Mutating a minibinder against an HTH cro/C1-type protein

The target is an HTH cro/C1-type domain-containing protein from Actinomycetes.

Target sequence: MPRRERPLDPGDSDLLRFATDLRRLREKAGGPSYRAMATRAHYSAASLSEAAGGRRLPTRSLTLAYVRVCGGNLAEWEQRWRRLVSGACPVRRPCC

Starting binder: LPNIFVYEDDDYRIRIEAVDEEFGRFIGEAVYRDENGNRREETYEFEILYGNVYYFDENGNIYEYDEDDPEYDPVFRLLVRLLLEFYRRLQ

This is the structural model for those sequences.
């Protein structure tokens, strides 16, 4: 049986970078399996794996659950997520 | 109440149970005889998300099923096919 996480495709560079950084965050947290993360995140292991799959942008809630379980900075990652939803708008609002 | 699907032919007895409908979790069991005549009993855990089948290794790592991968055993391919048939009935 295949035993490696699917390699990230060279596609949407912002989405690919987001997925790569989620995978790095998981590695820095000690590399917990997605099954182990699922219990603490209250998301399925498949959902958490797909969040770092680079094929689609995960929802805000799924992103923050992934980041929380891995000990990441929630405010920083929410801001990154919002930029991707907005299509990386060049004009930023100060209060965001 | 768990939903259970049972399949049996001359070669395989297969049981699939939906164990968490919210997270799309299933358990599949297969009983068959190998080429030496020995009884084998195998258990697999699955998740289905967006119609795609995911399975786990013994360490809790998750993998996406790829029907074009030539390395799967025939019993595993049958199990996944039956899982998808059962899943469609639950929709």
């Amino acid at each position: 049986m295949p035993r490696r996480e699917r390699p990230l495709d060279p596609g949407d560079s912002d989405l690919l970078r987001f997925a790569t950084d989620l995978r790095r965050l998981r590695e820095k947290a000690g590399g917990p399996s997605y099954r182990a993360m699922a219990t603490r995140a209250h998301y399925s292991a498949a959902s958490l794996s797909e969040a770092a799959g680079g094929r689609r942008l995960p929802t805000r809630s799924l992103t923050l659950a992934y980041v929380r379980v891995c000990g990441g900075n929630l405010a920083e990652w929410e801001q990154r997520w919002r930029r991707l939803v907005s299509g990386a708008c060049p004009v930023r609002r100060p209060c965001c | 109440l768990p939903n259970i699907f049972v399949y049996e032919d001359d070669d395989y007895r297969i049981r699939i149970e939906a164990v968490d409908e919210e997270f799309g979790r299933f358990i599949g069991e297969a009983v068959y005889r190998d080429e030496n005549g020995n009884r084998r009993e195998e258990t697999y855990e699955f998740e289905i998300l967006y119609g795609n089948v995911y399975y786990f290794d013994e360490n809790g790592n998750i993998y996406e099923y790829d029907e074009d991968d030539p390395e799967y055993d025939p019993v595993f391919r049958l199990l996944v096919r039956l899982l998808l048939e059962f899943y469609r009935r639950l929709q």

All structures and binding effects here are computed, and none has been tested experimentally.

Problem: The binder takes E to L at position 47, L to F at 49 and D to S at 57. Is that a predicted gain, loss or neutral change?

Solution: A large loss, with no reliable bound structure. Binder E47, on the fourth strand, hydrogen-bonds to the backbone of target A45 and A46, which leucine's side chain cannot do. Binder L49 lies against target A46 and S47, while D57 only grazes target R35. Any of the mutations could contribute.

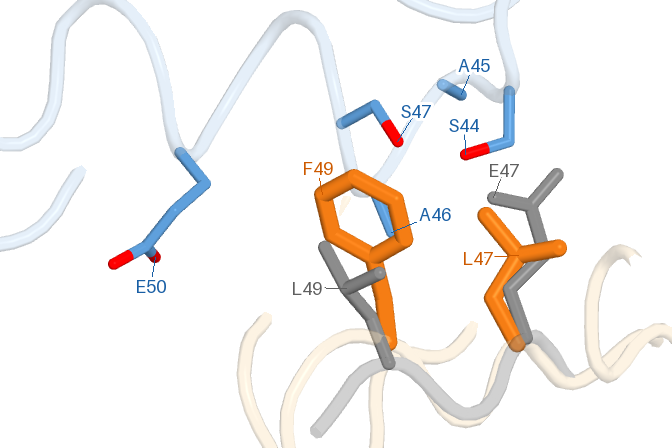
E to L at 47 and L to F at 49, overlaid on the earlier pose near target A45, A46 and S47, with old side chains gray, new ones orange and target residues blue. These views use one predicted model apiece and draw its polar contacts as dashes; the description keeps to bonds found in a majority of the models.

Problem: What is the computed verdict on E to F at position 47 alone?

Solution: Strongly detrimental. The model cannot place the binder with confidence. Glutamate probably accepts hydrogen bonds from backbone NH groups at the start of a target helix, a job a phenyl ring cannot take over.

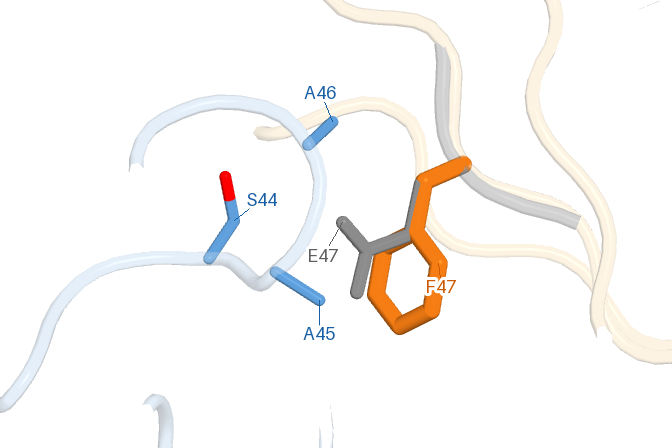
E to F at 47, overlaid on the earlier pose near target S44, A45 and A46.

Problem: Does F to P at position 56 help or hurt predicted binding?

Solution: It hurts badly, leaving no dependable pose. Binder F56, on the fifth strand, rests against target R35 and A45. Proline removes the aromatic ring and may also distort the strand.

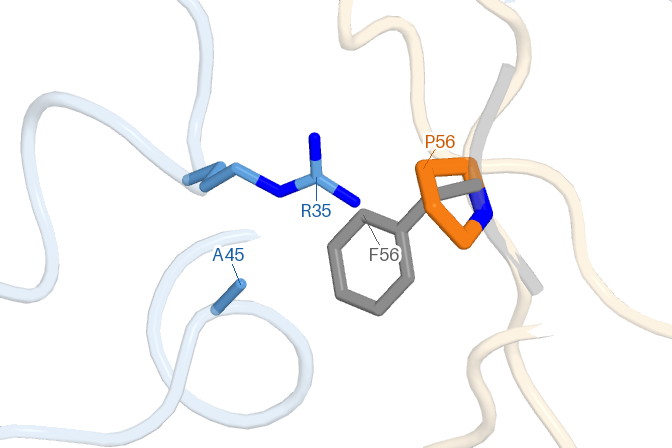
F to P at 56, overlaid on the earlier pose near target R35 and A45.

Problem: Do Y to R at position 44 and G to D at 60 compromise modeled binding?

Solution: No, they strengthen it, and this design becomes the running best. Binder G60, on the sixth strand, hardly reaches the target, but D60 hydrogen-bonds to target S33 and forms a salt bridge with R35. Binder Y44 only brushes target M1, and R44 makes no lasting contact. The aspartate is the likelier contributor, though it is not tested alone.

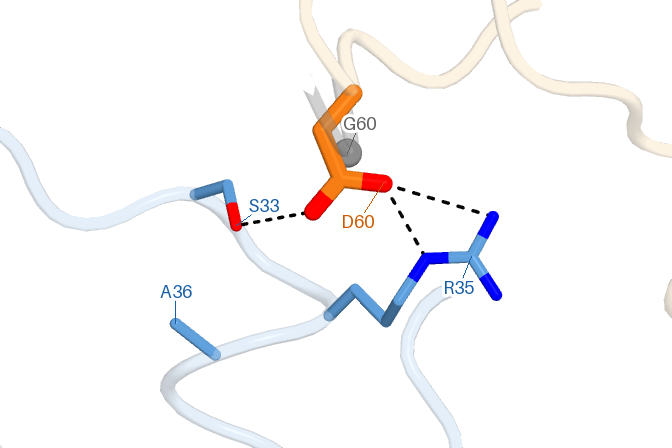
G to D at 60, with target S33, R35 and A36.

Problem: Should I expect F to P at position 23, L to V at 49 and F to Y at 56 to leave binding intact or change it?

Solution: Expect a change, much for the worse. The binder's loop residue F23 covers target H42, Y43 and S44, and proline gives that up. Binder V49 loses target S47, while Y56 and E47 both lose target A45. New hydrogen bonds to target S44 and E50 apparently do not compensate.

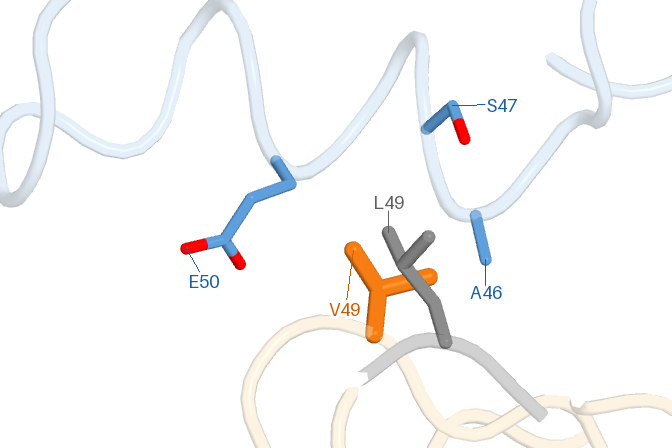
L to V at 49, with target A46, S47 and E50.

Problem: Label E to K at position 47 with I to Q at 62 as a predicted gain, loss or neutral change.

Solution: A heavy loss, with no convincing complex. Lysine cannot accept the backbone hydrogen bonds that binder E47 does, and glutamine puts a polar group where binder I62 meets target A45 and A46. Either could matter.

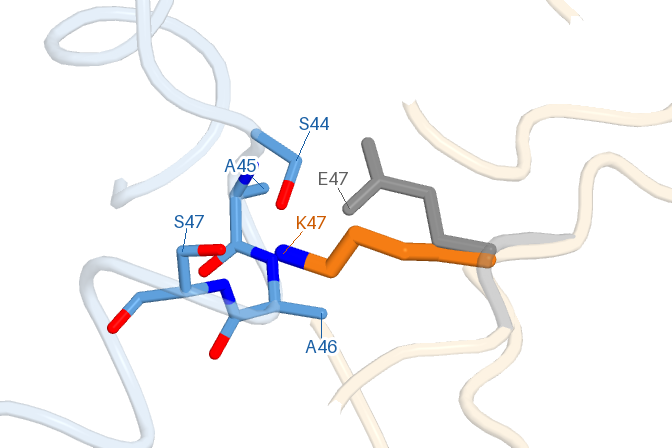
E to K at 47, overlaid on the earlier pose near target S44 to S47.

Problem: What is the modeled verdict on E to Y at position 47, N to D at 59 and I to V at 62?

Solution: Very detrimental, and the binding pose is uncertain. Binder N59 has no stable target contact to lose, so the missing carboxylate at 47 and the shorter side chain at 62 are the likelier causes.

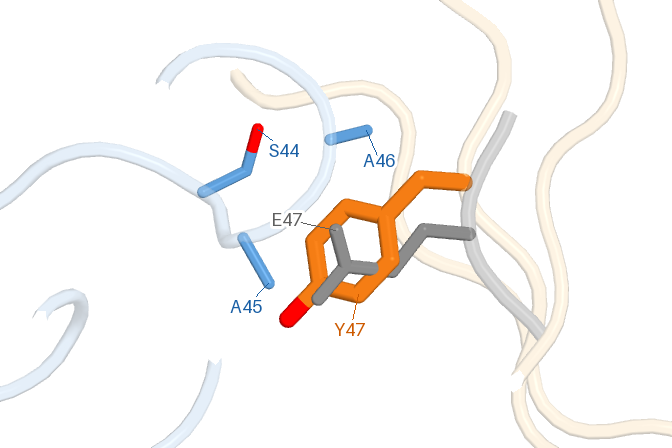
E to Y at 47, with target S44, A45 and A46.

Problem: Say whether F to Q at position 23 with E to Y at 47 helps or hurts predicted binding.

Solution: It hurts greatly. Binder Y47 touches target S44 and A46 but lacks glutamate's backbone hydrogen bonds. Binder Q23 only skims target S44, and D60 loses target S33. New polar contacts with target R3 and R6 seem a poor exchange.

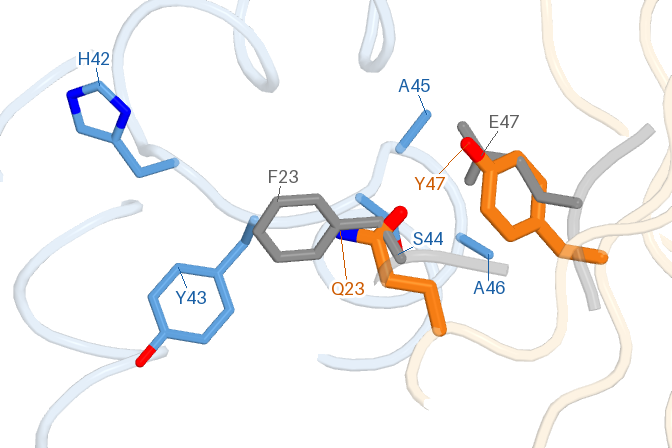
E to Y at 47 and F to Q at 23, with target H42 to A46.

Problem: Tell me if E to F at position 47 compromises computed binding now that the binder carries R44 and D60.

Solution: Yes, severely, and again no trustworthy pose emerges. The contacts from binder D60 apparently cannot replace glutamate's hold on the target backbone.

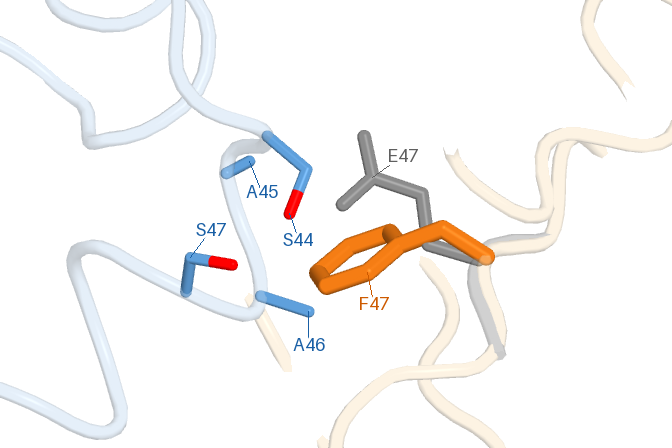
E to F at 47, overlaid on the earlier pose near target S44 to S47.

Problem: Should I expect Y to F at position 54 to change binding?

Solution: Expect it to stay about the same, so the running best keeps tyrosine. This fifth-strand binder residue loses its hydrogen bond to target E50, but the ring still sits against target A46 and E50. The hydroxyl appears dispensable.

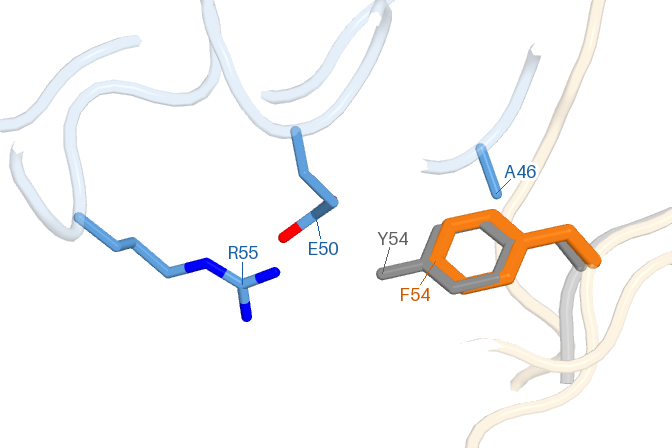
Y to F at 54, with target A46, E50 and R55.

Problem: Is F to I at position 56 a predicted gain, loss or neutral change?

Solution: A large loss. Binder I56 keeps contact with target R35 but no longer reaches A45. Being hydrophobic is seemingly not enough, and phenylalanine's flat shape may be what lets it touch both.

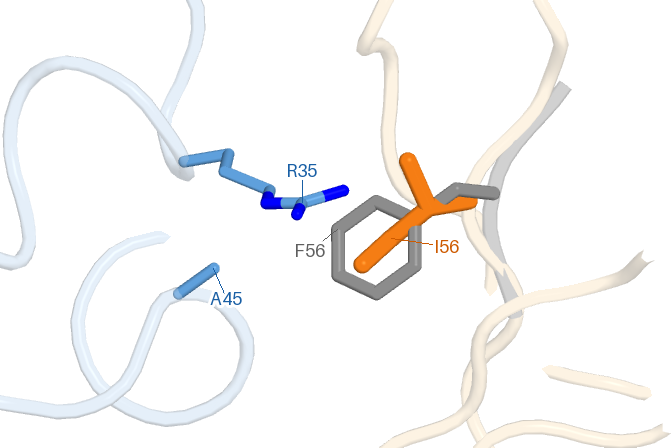
F to I at 56, with target R35 and A45.

Problem: What is the computed verdict on V to E at position 6?

Solution: Neutral, and the mutation is not kept. Neither side chain on the binder's first strand makes sustained contact with the target, which probably explains the indifference.

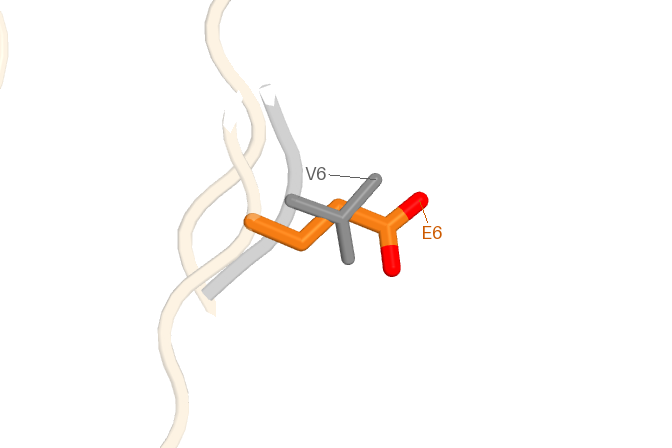
V to E at 6, with no target residue near enough to draw.

Problem: Do F to E at position 56, D to F at 57 and D to Q at 69 help or hurt modeled binding?

Solution: They hurt badly, and no credible complex forms. The binder loses its ring against target R35 and A45, along with the salt bridge from D69 to target R3. Binder D57 has no regular contact to lose. The other results at 56 make that position a suspect.

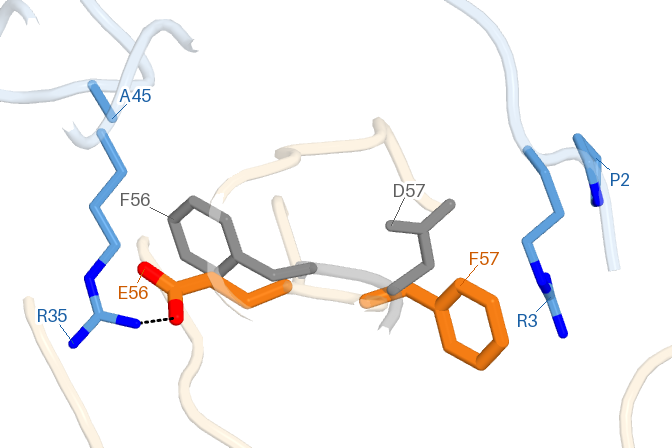
F to E at 56 and D to F at 57, overlaid on the earlier pose near target P2, R3, R35 and A45.

Problem: Does Y to Q at position 50 compromise predicted binding?

Solution: No, it improves it, giving a new running best. In the preceding best, the binder's loop residue Y50 has no persistent target contact, and Q50 only brushes target R56. The contacts do not explain this gain.

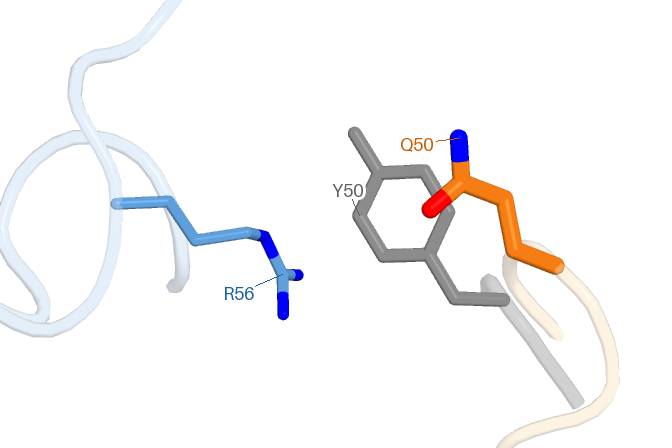
Y to Q at 50, with target R56.

Problem: Should I expect L to G at position 1, Y to F at 54 and E to P at 64 to leave binding intact or change it?

Solution: Expect a change for the better, and all three join the running best. Binder position 1 stays off the interface, and F54 keeps the ring contacts, having been neutral alone earlier. Binder E64 forms a salt bridge with target R55 but also sits near the negative target E50. Proline removes both interactions. Relief of that repulsion may help, though no design isolates it.

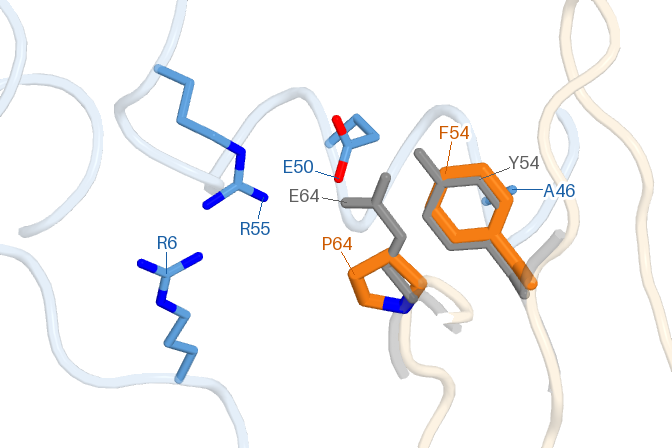
Y to F at 54 and E to P at 64, with target R6, A46, E50 and R55.

Problem: Label E to Q at position 45 with D to Q at 60 as a predicted gain, loss or neutral change.

Solution: A steep loss, with the binder's placement unresolved. Binder E45 and D60 both form salt bridges with target R35. Uncharged glutamines cannot, which suggests this arginine needs at least one acidic partner.

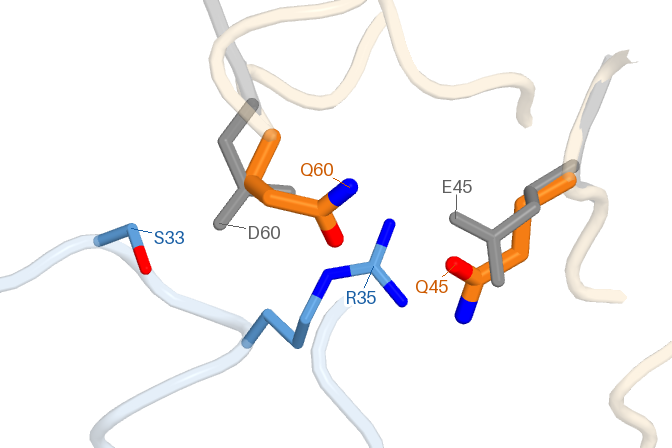
E to Q at 45 and D to Q at 60, overlaid on the earlier pose near target S33 and R35.

The best design overall carries G1, R44, Q50, F54, D60 and P64. It is predicted to bind far better than the starting binder, with a confidently modeled interface.

Final binder: GPNIFVYEDDDYRIRIEAVDEEFGRFIGEAVYRDENGNRREETREFEILQGNVFYFDENDNIYPYDEDDPEYDPVFRLLVRLLLEFYRRLQ

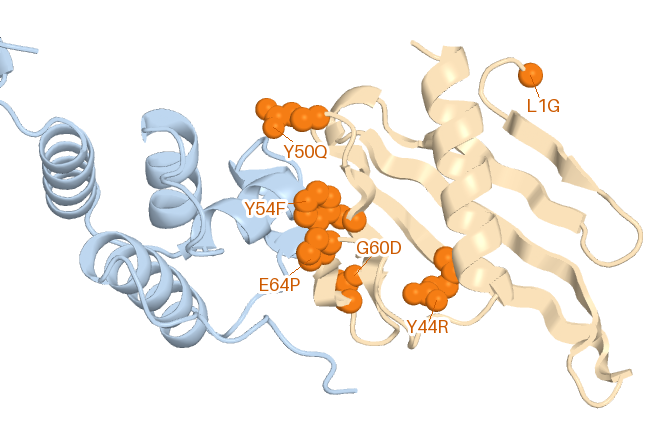
The final complex, with the target pale blue, the binder pale orange and side chains that differ from the start as orange spheres.

Against this target, the predictions favor glutamate at binder position 47, bonded to the backbone of target A45 and A46, and phenylalanine at 56, spanning target R35 and A45. Every design replacing either fares far worse. They also favor acidic side chains at binder positions 45 and 60, paired with target R35.

Around these, the favored binder keeps hydrophobic F23 against target H42 to S44, and L49 and I62 against target A46, though these are only ever mutated alongside others. Binder position 54 accepts either tyrosine or phenylalanine, and the untested Y63 holds target R3. The changes to avoid are aromatic, aliphatic or positive replacements at 47, swapping out phenylalanine at 56, and neutralizing both partners of target R35.